# Editing a minibinder against Smittium carbonic anhydrase

The target is carbonic anhydrase from Smittium: MTKGQSPSIVYIGCSDSRVAADTLFGKGPGSIFMHRNVANTIPEDDLETATVIQYAIEGLGIRDIVVSGHTYCGGIDAVLQNYDGLGQPIKRWLSPVNDIYQENKSYIDGLSDPYLKNRALSQLNVLNVVRKINNMESVVNARNNSIPINVYALLYLVENGTFVDLEASS

The starting minibinder is: QRELTILELAEMVIKRSGIPDAYKIVAVLIAEYDPNAEEMIDDIRDLWNSKTPDEFRRKLRRFVRKHGVFRR

Here is the predicted structure of the unmutated complex.
Amino acid sequence: MTKGQSPSIVYIGCSDSRVAADTLFGKGPGSIFMHRNVANTIPEDDLETATVIQYAIEGLGIRDIVVSGHTYCGGIDAVLQNYDGLGQPIKRWLSPVNDIYQENKSYIDGLSDPYLKNRALSQLNVLNVVRKINNMESVVNARNNSIPINVYALLYLVENGTFVDLEASS
Amino acid sequence: QRELTILELAEMVIKRSGIPDAYKIVAVLIAEYDPNAEEMIDDIRDLWNSKTPDEFRRKLRRFVRKHGVFRR
Repeated sequence: MTKGQSPSIVYIGCSDSRVAADTLFGKGPGSIFMHRNVANTIPEDDLETATVIQYAIEGLGIRDIVVSGHTYCGGIDAVLQNYDGLGQPIKRWLSPVNDIYQENKSYIDGLSDPYLKNRALSQLNVLNVVRKINNMESVVNARNNSIPINVYALLYLVENGTFVDLEASS
Repeated sequence: QRELTILELAEMVIKRSGIPDAYKIVAVLIAEYDPNAEEMIDDIRDLWNSKTPDEFRRKLRRFVRKHGVFRR
């Protein structure tokens, strides 16, 4: 157990990764505390992500949290194409993404291009995750004690190799 | 909202974070999402192993030149 090798940032991303970033670390401690799941989302009755964030902030002294989605996300497309036809447990897992889609349905359905629909819902999902993180007790408490917590809302454009900064962290 | 190159994202993290190696998140994001990540893994690992922000910047600029800044 070494204090000098603590992770410096939390990453929340999609489990549909090209290369598991763990291979970058080799077998040693990493600088990044990584949390991945399908469609980079937070479930309704979340305990796991909230625990990761609390431990990161209060236990490890982490101040930077990256939430990143990506274009051409299969989990996002699954919701857009046929949410009602998804089997379990994936349907239950993606219900927060579907809720976002239903809340924004006229806007998303009005986009003429499947790529634009995917990109729009991917962006809204990241923003929803960021909103949930900003409202977590551990984050609120840190900020109330004048500890700055930077939350980054990013969408990776796989077609361009660039990012969209969806909003300033707060 | 603003589109950022990977160089610009690295600078944003370097300037915003008080933690010395947080900018290495850029290497993680490339590995996780870039369609060519498997072909670039040795170069991505080299980025990850940078010892200073200046070394990371230099390597990242070289990475972008080698693999295409826009890849489009």

All structures and binding changes here are computed predictions, with nothing measured in the lab.

## P20E/F70G

Binder P20, in helix 2, has no lasting target contact, and loop residue F70 only grazes target N160 and G161. What does P20E/F70G do?

It brings a predicted gain, and both edits are kept. E20 makes no lasting contact, but G70 forms a backbone hydrogen bond with target N160. Losing the ring may let the loop approach, though neither edit is tested alone.

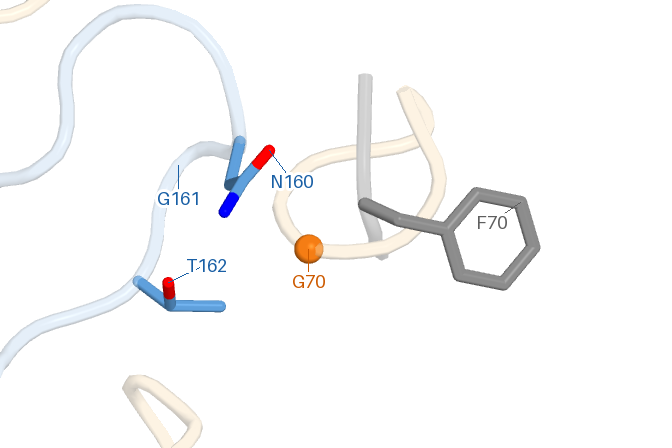
F70G near target N160, G161 and T162, with the old side chain gray, the new orange and target residues blue. Throughout, dashed lines are the polar contacts of just the one model drawn; some don't hold up in repeat predictions, and the text doesn't count them.

## V28I/L29W

In helix 2, V28 rests against target A21, F25, I32 and M34, and L29 against Y11 and F163. Does enlarging both help?

Predicted affinity is much lower, so the candidate is dropped. I28 keeps the same partners, while W29 adds target V66, S68 and L154. Added contacts do not explain a loss, but crowding might.

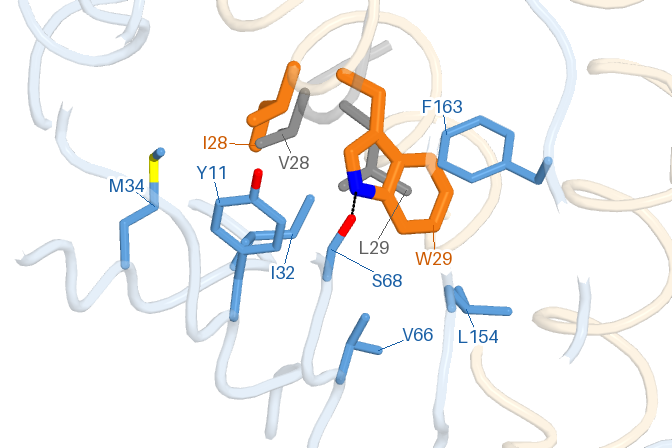
V28I/L29W among target Y11, I32, M34, S68 and F163.

## L4E/L9I/L29F

Strand residue L4 pairs with the backbone of target F163 and touches D165. L9, in helix 1, meets target L154 and F163, while L29 meets Y11 and F163. How does L4E/L9I/L29F fare?

It roughly ties the best design so far and is not kept. I9 retains its partners, and F29 adds target V66, S68, L154 and Y156. E4 preserves the backbone pairing, but repulsion from target D165 may offset any better packing.

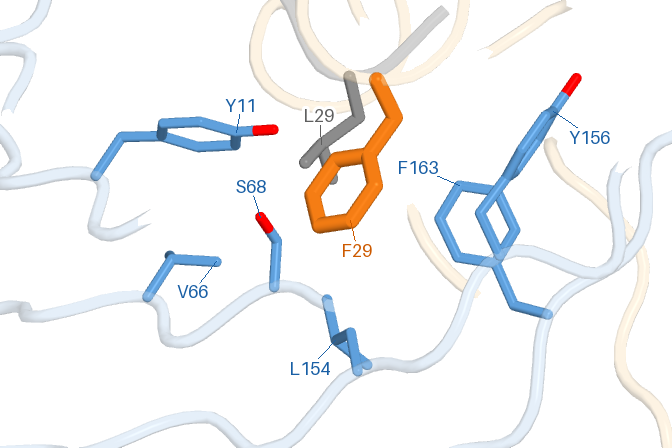
L29F beside target Y11, V66, L154, Y156 and F163.

## L9F/I25L

L9 lies against target L154 and F163, and I25, in helix 2, against I9, Y11 and V66. Are phenylalanine at 9 and leucine at 25 equivalent substitutes?

The candidate comes out behind in the prediction and is discarded. F9 gains no partners, and L25 trades target I9 for I32. Both remain hydrophobic, suggesting that shape matters at one or both sites.

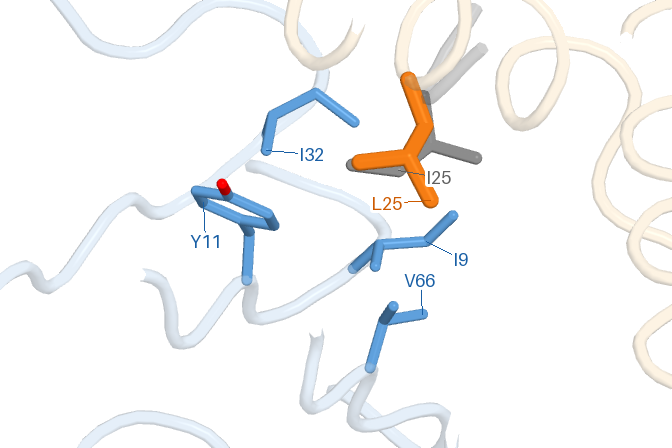
I25L with target I9, Y11, I32 and V66.

## V28P/G70W

V28 covers target A21, F25, I32 and M34, while G70 bonds to the N160 backbone. What follows from V28P/G70W?

A large predicted loss rules the pair out. P28 picks up target Y11 but loses A21 and M34, and W70 finds no stable partner. Proline lacks the amide hydrogen a helix uses, so it may distort helix 2.

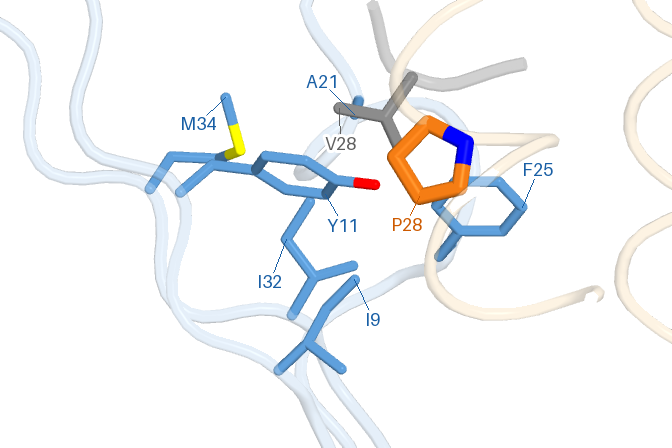
V28P near target Y11, A21, F25, I32 and M34.

## L9W/P35D

L9 touches target L154 and F163. Loop residue P35 touches target V158 and bonds through its backbone to R18. What happens with L9W/P35D?

The candidate falls far behind in the prediction and is dropped. W9 shifts from target F163 toward V66 and Y152, and D35 forms a salt bridge with R18. Tryptophan's bulk or the loss of proline's rigidity may outweigh that charge pair.

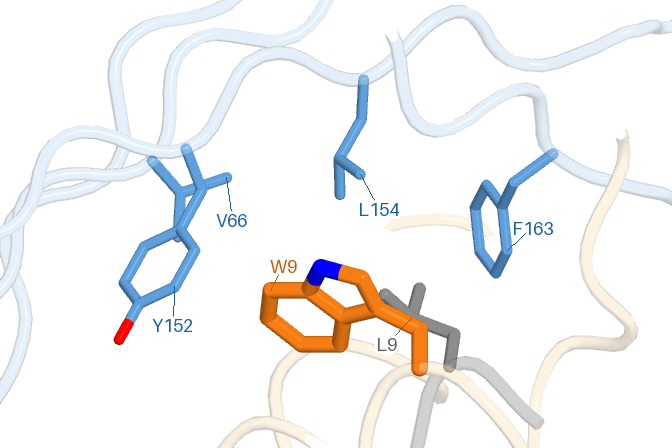
L9W among target V66, Y152, L154 and F163.

## A31S/R45H

A31, in helix 2, shares a backbone hydrogen bond with target V19, and R45, in helix 3, leans on L24. Does A31S/R45H help?

Predicted affinity is lower, and neither edit stays. S31 touches target L24 but loses the V19 bond, while H45 bonds to the L24 backbone. One possibility is that serine's hydroxyl suits this nonpolar neighborhood poorly.

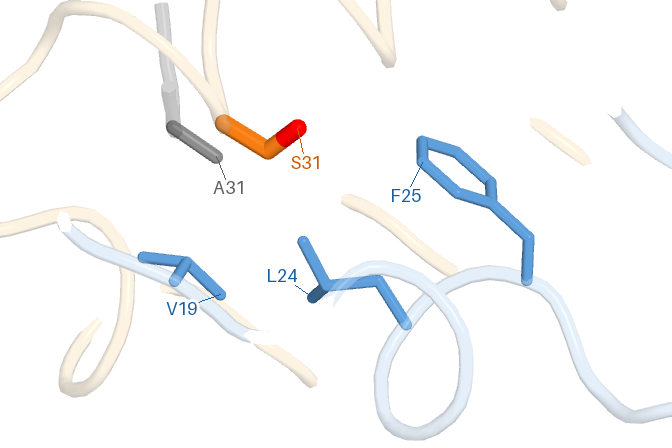
A31S beside target V19, L24 and F25.

## T5H/V28L/A37R

Loop residue T5 skims target T162, V28 contacts A21, F25, I32 and M34, and A37, in helix 3, sits against V19. Where does T5H/V28L/A37R land?

It lands behind in the prediction and is set aside. H5 remains peripheral, L28 exchanges target A21 for Y11, and R37 only brushes R18 and V19. The larger side chains at 28 and 37 may fit less snugly.

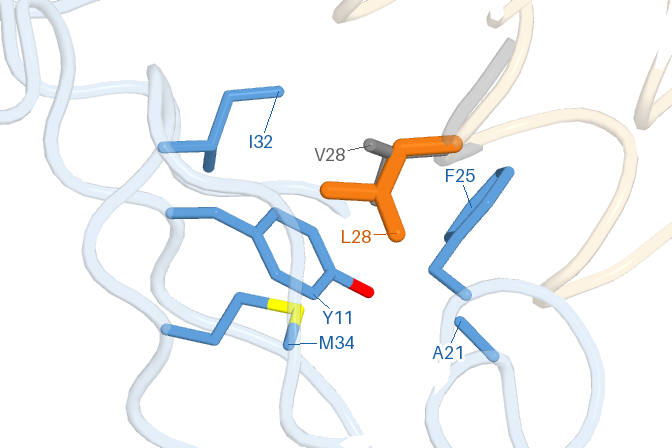
V28L with target Y11, A21, F25, I32 and M34.

## D21N/D34E/N49R

D21 in helix 2 and N49 in helix 3 currently lack stable contacts, while loop residue D34 hydrogen-bonds to target Y156. What comes of D21N/D34E/N49R?

Predicted affinity is higher, making this the best design so far. N21 hydrogen-bonds to target S8 and D64 and touches I9. E34 only grazes target Y156, and R49 has no lasting partner. Removing a negative charge beside target D64 plausibly helps, although the edits are not separated.

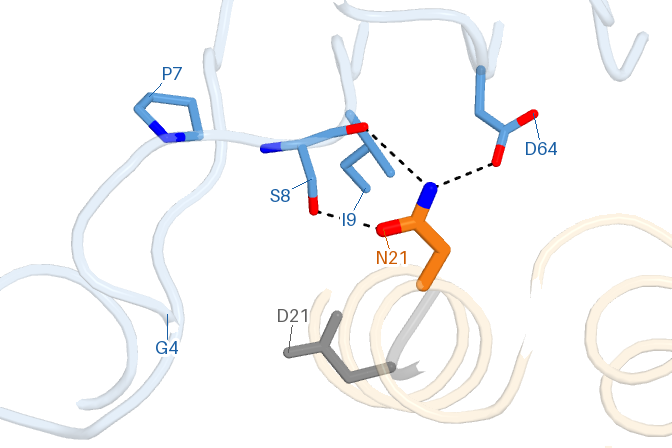
D21N near target S8, I9 and D64.

## I6W/A31I/E38V

I6, in helix 1, touches target F163, A31 now meets A20 and A21, and E38, in helix 3, meets V19 and A20. Does I6W/A31I/E38V change the picture?

The prediction hardly moves, and the edits are left out. W6 adds target Y156 and a bond to the G161 backbone, I31 reaches V19, L24 and F25, and V38 scarcely meets V19. New and lost packing may cancel.

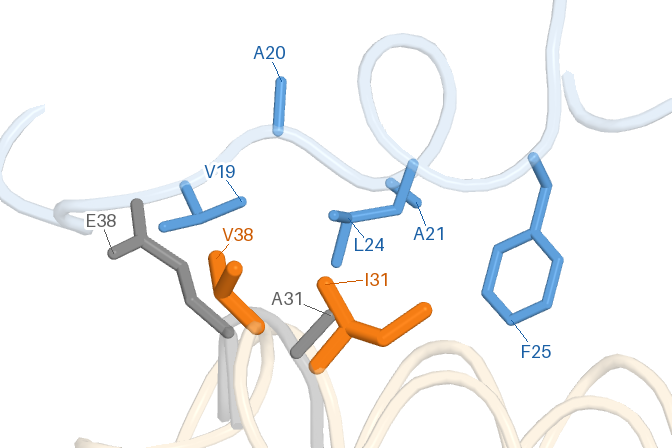
A31I/E38V among target V19, A20, A21, L24 and F25.

## V13A/W48L

V13, in helix 1, rests on target Y152, and W48, in helix 3, on G4, P29 and G30. What does shrinking both do?

The candidate comes out ahead in the prediction and is carried forward. A13 only brushes target Y152, which binder S17 now hydrogen-bonds, and L48 settles against target F25. Smaller side chains may let the helices seat better, though either edit could be responsible.

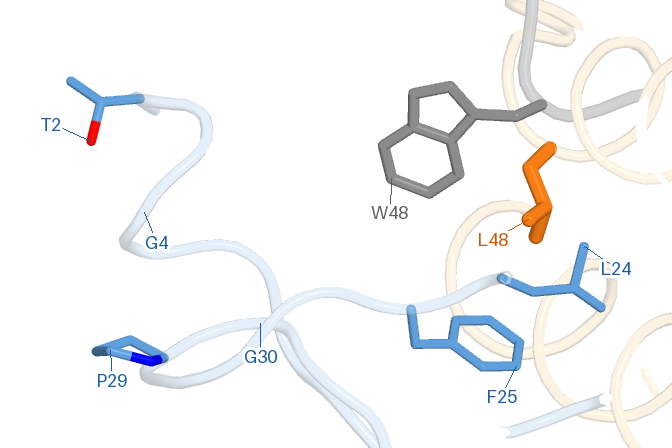
W48L with target G4, L24, F25, P29 and G30.

## Q1Y/A13P

N-terminal Q1 hydrogen-bonds to target Q123 and touches V164, while A13 lightly contacts Y152. How does Q1Y/A13P compare?

The predicted loss is large, and the pair is rejected. No reliable binding arrangement emerges, so contacts cannot explain it. Proline disrupting helix 1 is a reasonable guess.

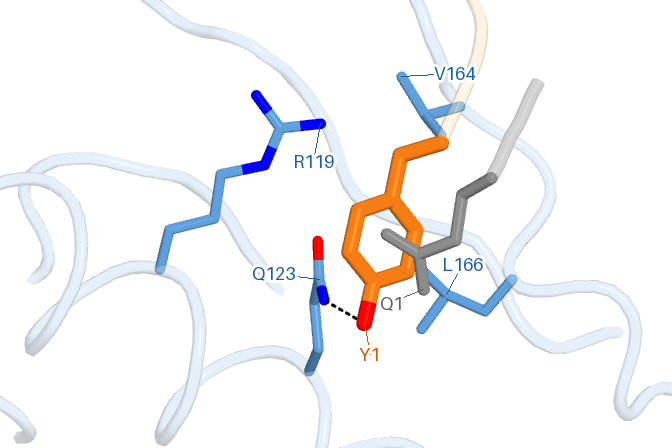
Q1Y with target R119, Q123, V164 and L166.

## Q1T/S17H

Q1 still engages target Q123 and V164, and S17, in helix 1, hydrogen-bonds to D64 and Y152. What about Q1T/S17H?

Predicted affinity drops sharply, so neither is adopted. T1 keeps target V164 but loses Q123. H17 bonds to target D64, N150 and Y152, while binder R16 loses its hold on the latter two. The ring may displace its neighbor, and the missing Q123 bond may also matter.

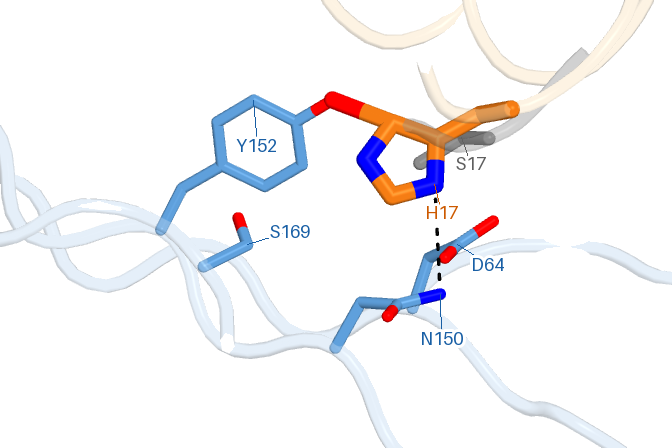
S17H beside target D64, N150 and Y152.

## E3Q/Y33L

Strand residue E3 touches target L157 and bonds to N160 and T162. Y33, in helix 2, bonds to target Y11 and S68 and lies against H70, Y156 and F163. What does E3Q/Y33L yield?

Predicted binding is about unchanged, and the edits are not retained. Q3 keeps target L157 and T162, and L33 keeps H70, Y156 and F163. Packing at 33 may matter more than tyrosine's hydrogen bonds.

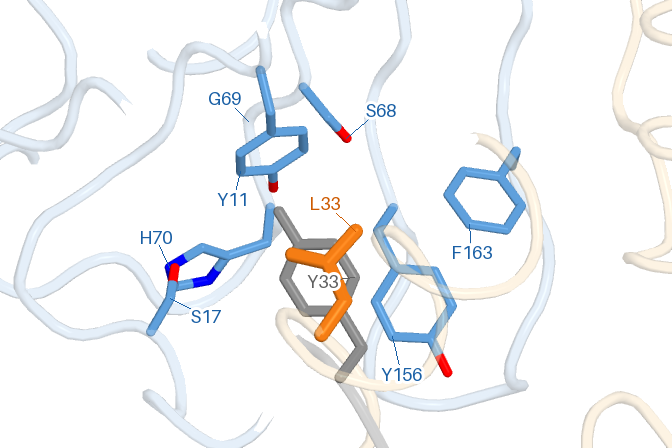
Y33L among target Y11, S68, H70, Y156 and F163.

## E3K/E32L

E3 contacts target L157, N160 and T162. E32, in helix 2, forms a salt bridge with target R36 and touches Y11 and M34. Does replacing both acids matter?

The candidate draws about level in the prediction and is passed over. K3 retains only target L157, while L32 lies against Y11, R18 and A21 and bonds through its backbone to R18. These contacts, with restored backbone pairing at the binder's N-terminus, may compensate for the lost salt bridge.

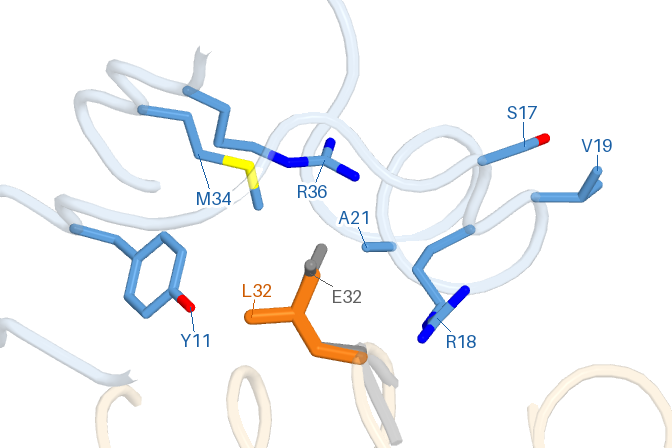
E32L near target Y11, R18, A21, M34 and R36.

## L4M/G70W

L4 pairs with the backbone of target F163, and G70 now only skims N160 and G161. How does L4M/G70W perform?

There is no clear predicted change, so the best design so far stands. M4 keeps the pairing and adds packing against target F163 and D165, while W70 reaches Y156, G161 and F163. Tryptophan seems tolerable here, pointing to proline as the likelier problem in V28P/G70W.

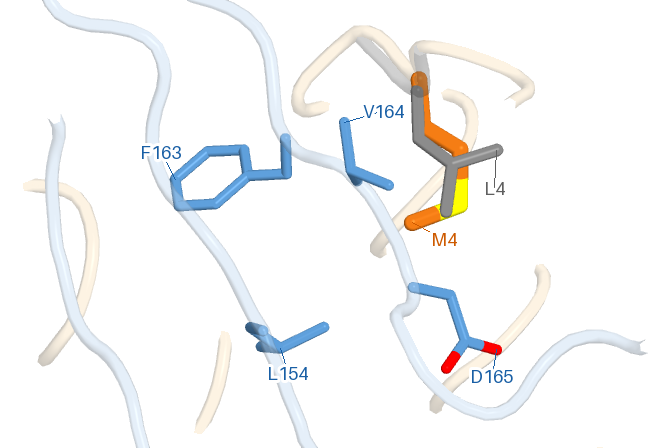
L4M beside target L154, F163, V164 and D165.

## K15R/R49N

Neither K15, in helix 1, nor R49, in helix 3, holds a target contact. What does K15R/R49N do?

Predicted affinity stays about the same, and K15 and R49 remain. Neither replacement engages the target. Since this reverses N49R, that edit probably contributes little to the earlier gain.

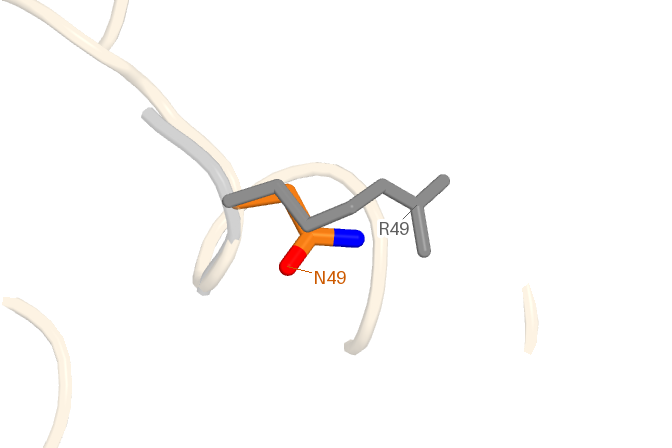
R49N, with no target residue near enough to draw.

## Y23I/I44L

Y23, in helix 2, lacks a lasting target partner, and I44, in helix 3, touches target L24. What results from Y23I/I44L?

The result is a predicted gain, and both edits stay. I23 has no lasting partner either, and L44 still touches target L24, so local contacts offer little explanation. Binder Q1 and R2 regain backbone bonds with target A168 and D165, but these also appear in a candidate that only ties.

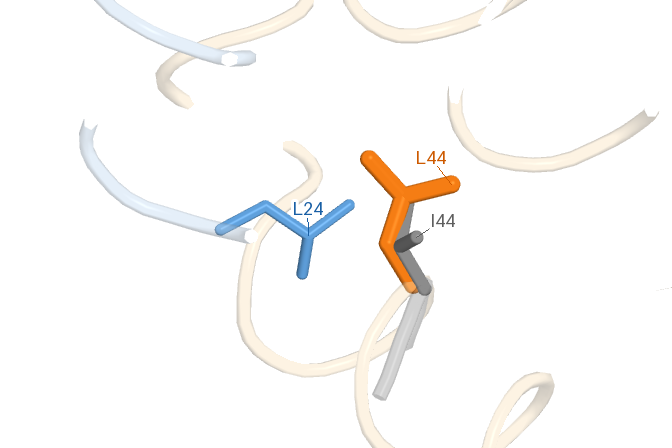
I44L beside target L24.

## The resulting design

The best design overall carries V13A/P20E/D21N/Y23I/D34E/I44L/W48L/N49R/F70G. It comes out far ahead of the start in the prediction, with a confidently modelled interface.

Its sequence is: QRELTILELAEMAIKRSGIENAIKIVAVLIAEYEPNAEEMIDDLRDLLRSKTPDEFRRKLRRFVRKHGVGRR

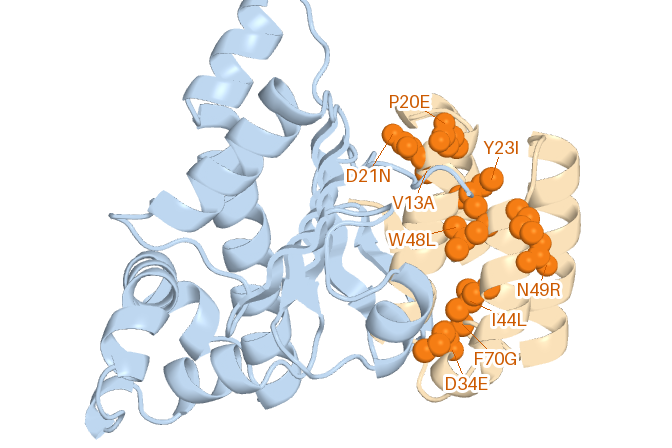
The whole final complex, with the target pale blue, the binder pale orange and side chains that differ from the start as orange spheres.

The predictions favor a binder whose N-terminal strand pairs with target F163 and D165, backed by moderately sized hydrophobic side chains. Binder L9 and L29 cover target L154 and F163, I25 meets target I9 and V66, and V28 meets target Y11, F25 and I32. Leucines at binder positions 44 and 48 suit the patch at target L24 and F25.

Near target D64, the predictions favor compact, neutral hydrogen-bonding residues, namely binder S17 and N21. Binder E32 and Y33 make many contacts, yet each can become leucine in the combinations tried.

The predictions argue against proline within helices 1 and 2, tryptophan at binder position 9 or 29, and histidine at 17, though each warning comes from combined edits. Fit appears to matter more than added contacts.